# Sequence Variation in a Nanobody Against a Bacterial SAM-Dependent Methyltransferase

The target is a SAM-dependent methyltransferase from bacteria.

Target sequence: MPTSPKVKRQLLHILSHNEIQGTIYELGSGWGTLAFALAQRFPKCRIIAYENSLVPYIYSQIYKLVIKTENLHIKQENFFNAPLSKADVIVCYLSPNIMACLQPKLESELRQGTLVLTNTFALPSWIPQQTVEVEDLYGTKIYIYLNQNKI

Parent nanobody, numbered sequentially like the target: EVQLVESGGGLVQPGGSLRLSCAASGVTFSPNIMGWFRQAPGKGREFVATHERKGGGSRTNYADSVKGRFTISRDNAGNSVYLQMNSLRAEDTAVYYCLFFAIYDDEGVTVYTYWGQGTQVTVSS

Structure prediction before any mutation:
């Protein structure tokens, strides 16, 4: 499901004052709406976007040819098989069942101090540093996590 | 804009003590979290300790490997953080990095994450 314009703007604003010099991972990029926005907004960061579904992946790769985004890398991979240890920021919009499966992978692979932003659905047993309510019709929540003290 | 100045690292024998300091400047607000992470050669970045201010209180967190030996504190203004390291061991040898982490509402919620340049701590006989 694509990220709504209001949620996209809020995610970009949350990150707007970070000194991010590394890599932003989007897990499940879909049609690429957020991935392209991240790449354009943060041109000094690498954006690595994972989308396993063929049709959204092909669409986003074609659109990438139209929009010149040299810092964006879209991969057709199951992100559960991809290494996450180099991420400085994780962004995702995934169903509750997928979030539950993702949590152990984050615990085992994420570097200490990595920032995790989730759209709508929380990591089941992580305590967010902040929850942000988007001013949309649904009161969509964004959860902000700092990965610390997991070992 | 935010600058973190770390100090207090150095060479010390096992069983010795060091006090690390980190001062944040270039900001008009206090961070929610200040803390310390470390990285030894060939290893990933490891959590050491954080001091969190939230809701009028404070909370400290420590990695199990340093509990009882290290103490984190903040000054009254909250823009400086200190790590008292006692009973140092060889495995504490690492570059220690200061973390500044803030969530601040300035026309919408914004996250501020800054890392210091690091200070070397070497524990060797």
């Amino acid at each position: 499901m694509p990220t709504s314009p209001k949620v996209k703007r809020q995610l970009l604003h949350i990150l707007s004052h970070n000194e991010i010099q590394g890599t932003i991972y989007e897990l499940g990029s879909g049609w690429g709406t957020l991935a392209f926005a991240l790449a354009q907004r943060f041109p000094k960061c690498r954006i690595i976007a994972y989308e396993n579904s063929l049709v959204p992946y092909i669409y986003s790769q074609i659109y990438k040819l139209v929009i010149k985004t040299e810092n964006l890398h879209i991969k057709q991979e199951n992100f559960f098989n991809a290494p996450l240890s180099k991420a400085d920021v994780i962004v995702c919009y995934l169903s509750p069942n997928i979030m539950a499966c993702l949590q152990p992978k984050l615990e085992s692979e994420l570097r200490q101090g990595t920032l995790v932003l989730t759209n709508t659905f929380a990591l089941p047993s992580w305590i967010p540093q902040q929850t942000v309510e988007v001013e949309d019709l649904y009161g969509t929540k964004i959860y902000i996590y700092l990965n610390q003290n997991k070992i | 804009e935010v600058q973190l100045v770390e100090s207090g690292g150095g060479l010390v024998q096992p069983g010795g003590s060091l006090r690390l300091s980190c001062a944040a400047s270039g900001v008009t607000f206090s961070p929610n979290i200040m803390g310390w992470f470390r990285q030894a050669p060939g290893k990933g970045r490891e959590f050491v300790a954080t001091h969190e201010r939230k809701g009028g209180g404070s909370r400290t967190n420590y990695a199990d490997s340093v509990k009882g030996r290290f103490t984190i504190s903040r000054d009254n203004a909250g823009n400086s953080v200190y790590l008292q390291m006692n009973s140092l061991r060889a495995e504490d040898t690492a570059v220690y990095y200061c973390l500044f982490f803030a969530i601040y509402d300035d026309e919408g919620v914004t996250v501020y994450t800054y890392w210091g340049q690091g200070t070397q701590v070497t524990v060797s006989s």

Structures here are computed models, and whether a mutation strengthens, weakens or leaves binding unchanged is likewise a computational judgement, not a measurement.

## 1. Val109 to Thr and Val111 to Phe

This mutant carries two CDR3 mutations, Val109 to Thr and Val111 to Phe, and ranks worse than the parent sequence, which is kept. In the parent, Val109 rests against target Val132. Val111 contacts target Ile14, Leu115 and Ile144, and its backbone hydrogen-bonds to target Ile14 and Asn18. The model gives no reliable placement for either new side chain. The larger Phe may simply be too big for the space Val111 fills, though the pair cannot be separated.

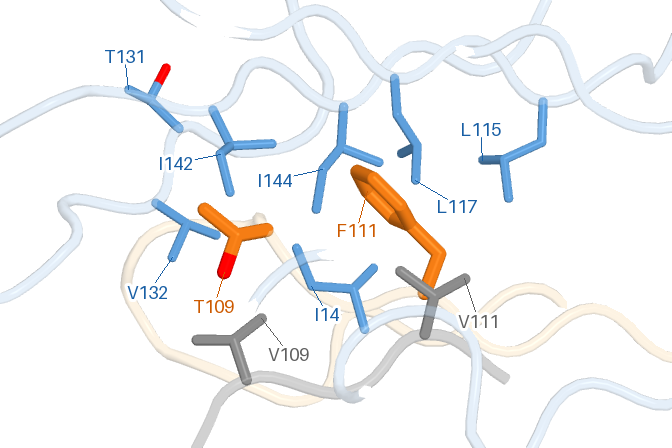
Close-up of Val109 to Thr and Val111 to Phe laid onto the parent pose, with old side chains gray, new ones orange and target residues including Ile14, Val132 and Ile144 blue. Dashes in these pictures mark polar contacts in a single prediction; the description keeps to bonds found in a majority of the models.

## 2. Phe101 to Leu and Val111 to Leu

Phe101 to Leu and Val111 to Leu, both in CDR3, together are predicted to diminish binding, so neither is carried forward. Phe101 lies against target Leu115, Gln129 and Leu146, while Val111 keeps the contacts described above. Where the two leucines settle is uncertain in the model. One plausible cost is the aromatic ring lost at 101, but the result belongs to the pair.

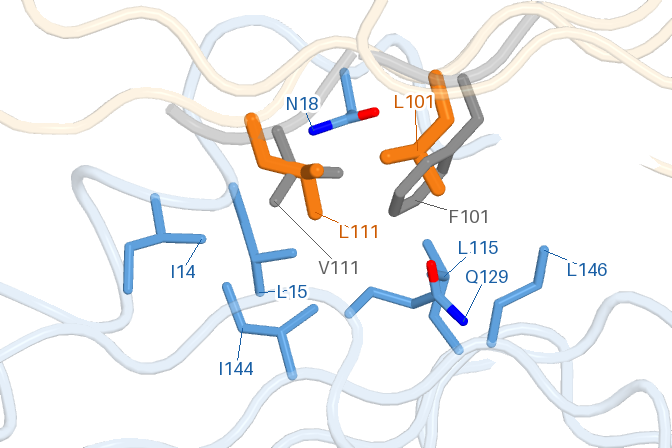
Close-up of Phe101 to Leu and Val111 to Leu, with target Ile14, Leu115, Gln129 and Leu146 among the residues drawn.

## 3. Phe101 to Leu and Thr110 to Glu

Here Phe101 to Leu is combined with Thr110 to Glu, and the mutant scores below the parent sequence, which remains in place. Thr110, in CDR3, hydrogen-bonds to target His13 and contacts target His17. Neither replacement has a dependable modelled position. Again the smaller, non-aromatic Leu probably covers less of the target's surface than Phe, and Glu's share of the loss is unknown.

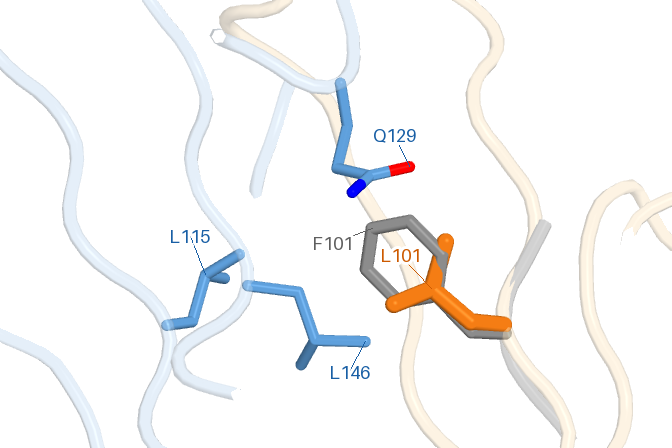
Close-up of Phe101 to Leu laid onto the parent pose, with target Leu115, Gln129 and Leu146.

## 4. Leu99 to Lys

The single CDR3 mutation Leu99 to Lys makes predicted binding weaker, and the parent sequence stands. Leu99 makes only a light contact with target Leu146, and the model does not place the new Lys with any certainty. A likely reason for the drop is that a positive charge is poorly suited to a spot beside a nonpolar leucine.

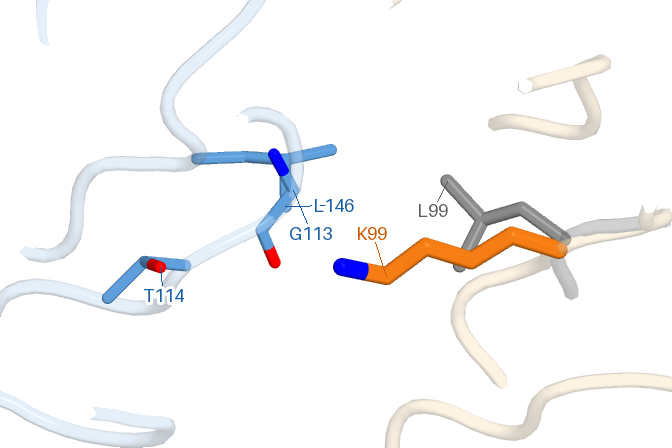
Close-up of Leu99 to Lys laid onto the parent pose, with target Gly113, Thr114 and Leu146.

## 5. Glu52 to His

With Glu52 to His, a single mutation in CDR2, the mutant ranks worse, and Glu52 is retained. Glu52 sits at the margin of the interface, where it just grazes target Gln129. The position of His52 is unclear in the model, and such a slight original contact does not explain the result.

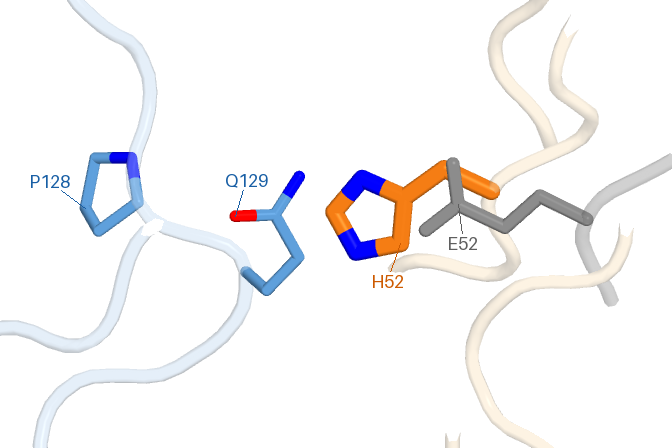
Close-up of Glu52 to His, with target Pro128 and Gln129.

## 6. Phe101 to Ile

Phe101 to Ile, tested alone, is predicted to diminish binding, and the parent sequence does not change. This mutant isolates the position that contacts target Leu115, Gln129 and Leu146. Ile is nonpolar too, so the loss suggests that greasiness is not enough and that the size or aromatic character of Phe matters. The model leaves the placement of Ile101 in doubt.

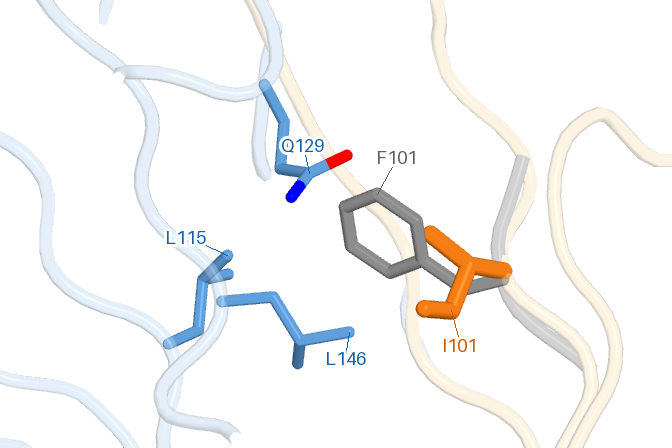
Close-up of Phe101 to Ile laid onto the parent pose, with target Leu115, Gln129 and Leu146.

## 7. Thr50 to Ser and Arg53 to Ile

Thr50 to Ser and Arg53 to Ile, both in CDR2, together are predicted to boost binding, and both enter the parent sequence. Ser50 preserves the hydrogen bond that Thr50 makes to target Gln148, and residue 53 has no lasting target contact before or after. Elsewhere, Arg45 loses its contact with target Arg111, Tyr114 its contact with target Glu19, and Thr113 its side-chain hydrogen bond to target Asn18. These contacts do not account for the gain, nor do they show which mutation brings it.

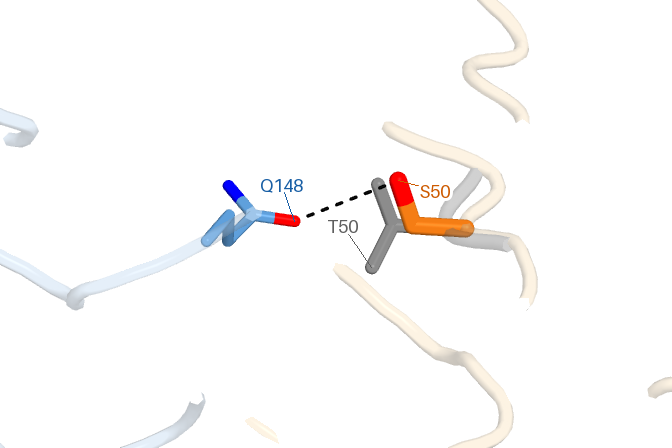
Close-up of Thr50 to Ser, with target Gln148.

## 8. Tyr112 to Gly and Tyr114 to Asn

Tyr112 to Gly and Tyr114 to Asn, a CDR3 pair, produce a mutant that ranks far worse than the parent sequence, and both tyrosines stay. Tyr112 lies against target His17, and the Tyr114 side chain hydrogen-bonds to the backbone of the same residue. The model does not settle on positions for Gly112 and Asn114. Removing two aromatic rings at once probably strips much of the cover from His17, although the separate contributions are unknown.

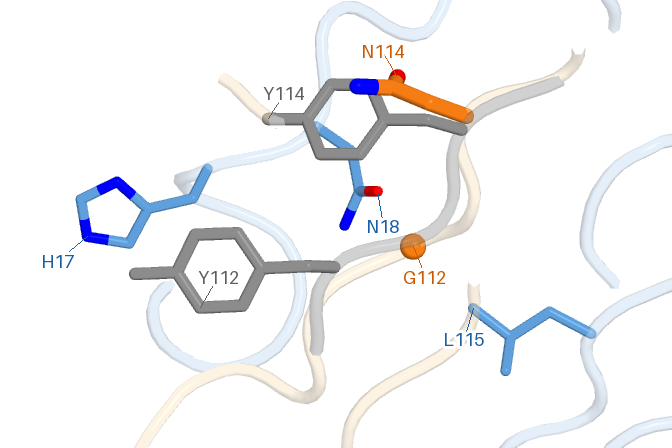
Close-up of Tyr112 to Gly and Tyr114 to Asn laid onto the parent pose, with target His17, Asn18 and Leu115.

## 9. Glu52 to Arg and Thr113 to Arg

This mutant joins Glu52 to Arg in CDR2 with Thr113 to Arg in CDR3. Its predicted binding is stronger, and both arginines are carried forward. Arg52 hydrogen-bonds to target Gln129 and to the backbone of target Ile151, where Glu52 had only a faint contact. At 113 the backbone hydrogen bond to target Asn18 persists, and the new side chain adds hydrogen bonds to the backbones of target Asp88 and Gly113. Phe37 and Phe47 also gain contact with target Ile151, while Ser50 loses its hydrogen bond to target Gln148. The long, polar arginines may help by reaching groups their predecessors could not, but the gain cannot be divided between them.

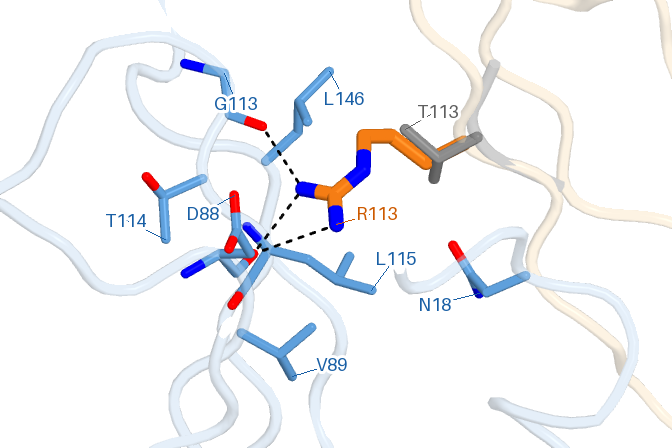
Close-up of Thr113 to Arg, with target Asn18, Asp88, Val89 and Gly113 among the residues drawn.

## 10. Phe101 to His and Tyr112 to Val

Phe101 to His and Tyr112 to Val, both in CDR3, leave the mutant far below the parent sequence, which is unchanged. At this stage Phe101 contacts target Gln129 and Leu146, and Tyr112 still covers target His17. Neither new residue is positioned reliably. His is more polar than Phe and so probably a poorer partner for Leu146, but the two effects are not isolated.

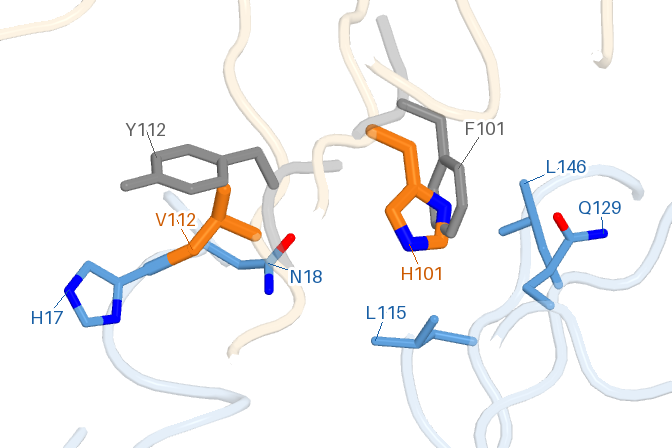
Close-up of Phe101 to His and Tyr112 to Val, with target His17, Gln129 and Leu146 among the residues drawn.

## 11. Phe101 to Leu and Val109 to Ala

The CDR3 mutations Phe101 to Leu and Val109 to Ala together make predicted binding much weaker, and neither is kept. Phe101 touches target Gln129 and Leu146, and Val109 touches target Val132. The modelled positions of Leu101 and Ala109 are not trustworthy. Both replacements are smaller, so lost nonpolar contact is a reasonable explanation for the pair.

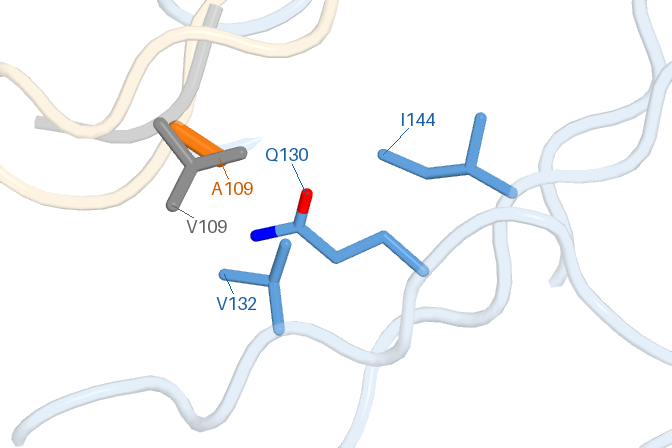
Close-up of Val109 to Ala, with target Gln130, Val132 and Ile144.

## 12. Arg113 to Trp

Arg113 to Trp, a single mutation in CDR3, ranks far better than the parent sequence, and Trp113 is carried forward. Residue 113 keeps its backbone hydrogen bond to target Asn18 and its side-chain hydrogen bond to the backbone of target Gly113, but gives up the one to the backbone of target Asp88. In exchange, Trp lies against target Asp88, Val89 and Leu115. Nearby, Leu99 firms up its contact with target Leu146 and Phe47 gains one with target Lys150, while Ile103 loses target Gln129. The large aromatic side chain likely suits the nonpolar Val89 and Leu115 better than a charged one.

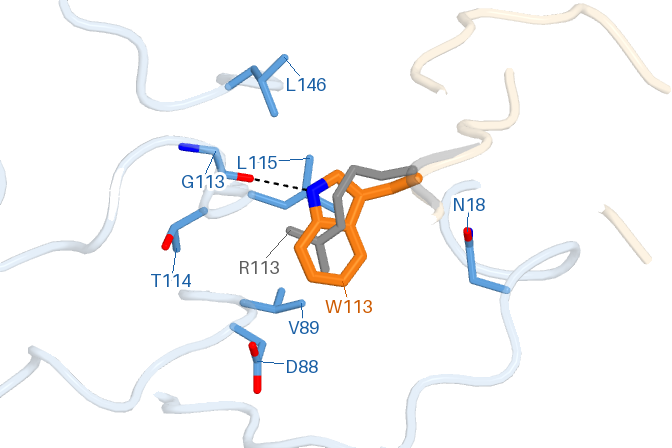
Close-up of Arg113 to Trp, with target Asp88, Val89, Gly113 and Leu115 among the residues drawn.

## 13. Ile103 to Leu and Tyr112 to Arg

Ile103 to Leu and Tyr112 to Arg, again in CDR3, are together predicted to diminish binding greatly, so the parent sequence holds. Leu103 contacts target Gln129 as well as Gln130, which Ile103 already touches, and Arg112 still lies against target His17. Other contacts disappear: Phe47 with target Lys150, the Arg52 hydrogen bond to target Gln129, and the Asp106 backbone hydrogen bond to target His13. Swapping an aromatic ring for a charged chain at 112 may contribute, but the pair hides each share.

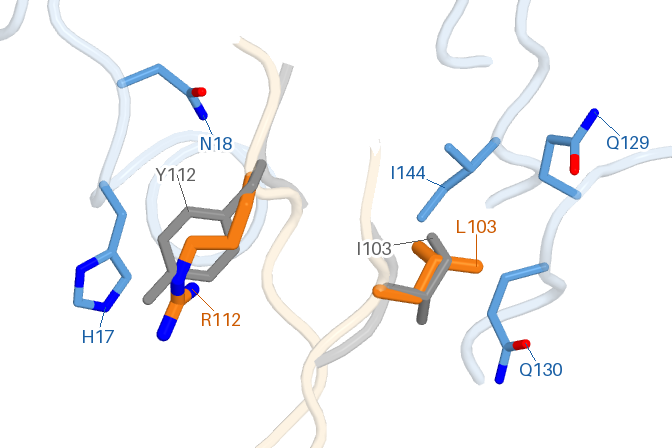
Close-up of Ile103 to Leu and Tyr112 to Arg, with target His17, Gln129 and Gln130 among the residues drawn.

## 14. Ile103 to Tyr and Val109 to Asn

With Ile103 to Tyr and Val109 to Asn, both in CDR3, the mutant scores far below the parent sequence, and both changes are dropped. Tyr103 keeps target Gln130 and adds target Val132 and Ile144, while Asn109 still touches Val132. However, Asp106 loses its hydrogen bonds to target His13 and His17, and Thr110 its contact with His13. Polar Asn is probably a poor match for nonpolar Val132, yet the extra contacts of Tyr103 show that contact alone does not predict rank.

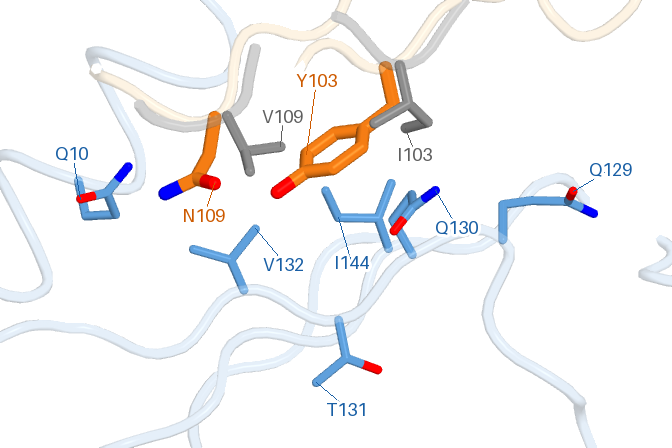
Close-up of Ile103 to Tyr and Val109 to Asn, with target Gln130, Val132 and Ile144 among the residues drawn.

## 15. Phe101 to Tyr and Tyr114 to Ile

Phe101 to Tyr and Tyr114 to Ile, the CDR3 mutations of this mutant, result in weaker predicted binding, and the parent sequence is retained. Tyr101 makes the same contacts as Phe101, with target Gln129 and Leu146. Ile114 only skims target His17 and Asn18, and the side-chain hydrogen bond from Tyr114 to the His17 backbone is gone, as is the one from Arg52 to target Gln129. Because the Ile side chain cannot hydrogen-bond, residue 114 is a plausible source of the loss, though not a proven one.

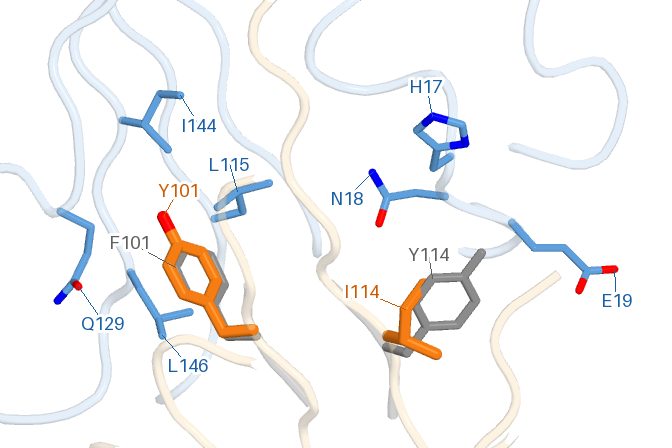
Close-up of Phe101 to Tyr and Tyr114 to Ile, with target His17, Asn18, Gln129 and Leu146 among the residues drawn.

## The best-ranked sequence

The best design is the mutant from section 12, which carries Ser50, Arg52, Ile53 and Trp113 and ranks far better than the starting nanobody.

Final nanobody: EVQLVESGGGLVQPGGSLRLSCAASGVTFSPNIMGWFRQAPGKGREFVASHRIKGGGSRTNYADSVKGRFTISRDNAGNSVYLQMNSLRAEDTAVYYCLFFAIYDDEGVTVYWYWGQGTQVTVSS

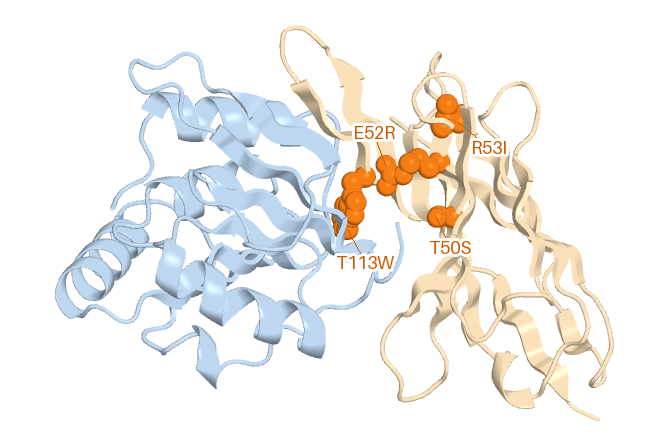
The whole final complex, with the target pale blue, the nanobody pale orange and the side chains that differ from the start shown as orange spheres.

## What this target wants from a binder

The predictions favor a CDR3 that presents mostly nonpolar and aromatic side chains. The clearest lesson is at 113, where a large aromatic Trp against target Val89 and Leu115 far outranks Arg. Position 101 favors Phe beside target Leu146: Ile fails there on its own, and Leu, His and Tyr fail in pairs. Leu99 should stay nonpolar, since Lys alone ranks worse.

Other lessons rest on paired mutations and are less certain. Val109 and Val111 appear best left as compact nonpolar residues against target Val132 and the Ile14, Leu115 and Ile144 group. Ile103 also seems worth keeping. Tyr112 and Tyr114 are best kept aromatic around target His17, as every mutant that alters either one ranks worse. Thr110 has been tested only as Glu, also in a losing pair.

In CDR2, Arg52 belongs to a favorable pair, whereas His52 alone is unfavorable. Ser50 and Ile53 help together for reasons the contacts do not reveal. The predictions advise against shrinking the aromatic residues, placing charge beside target Leu146, or judging a mutation by its new contacts alone.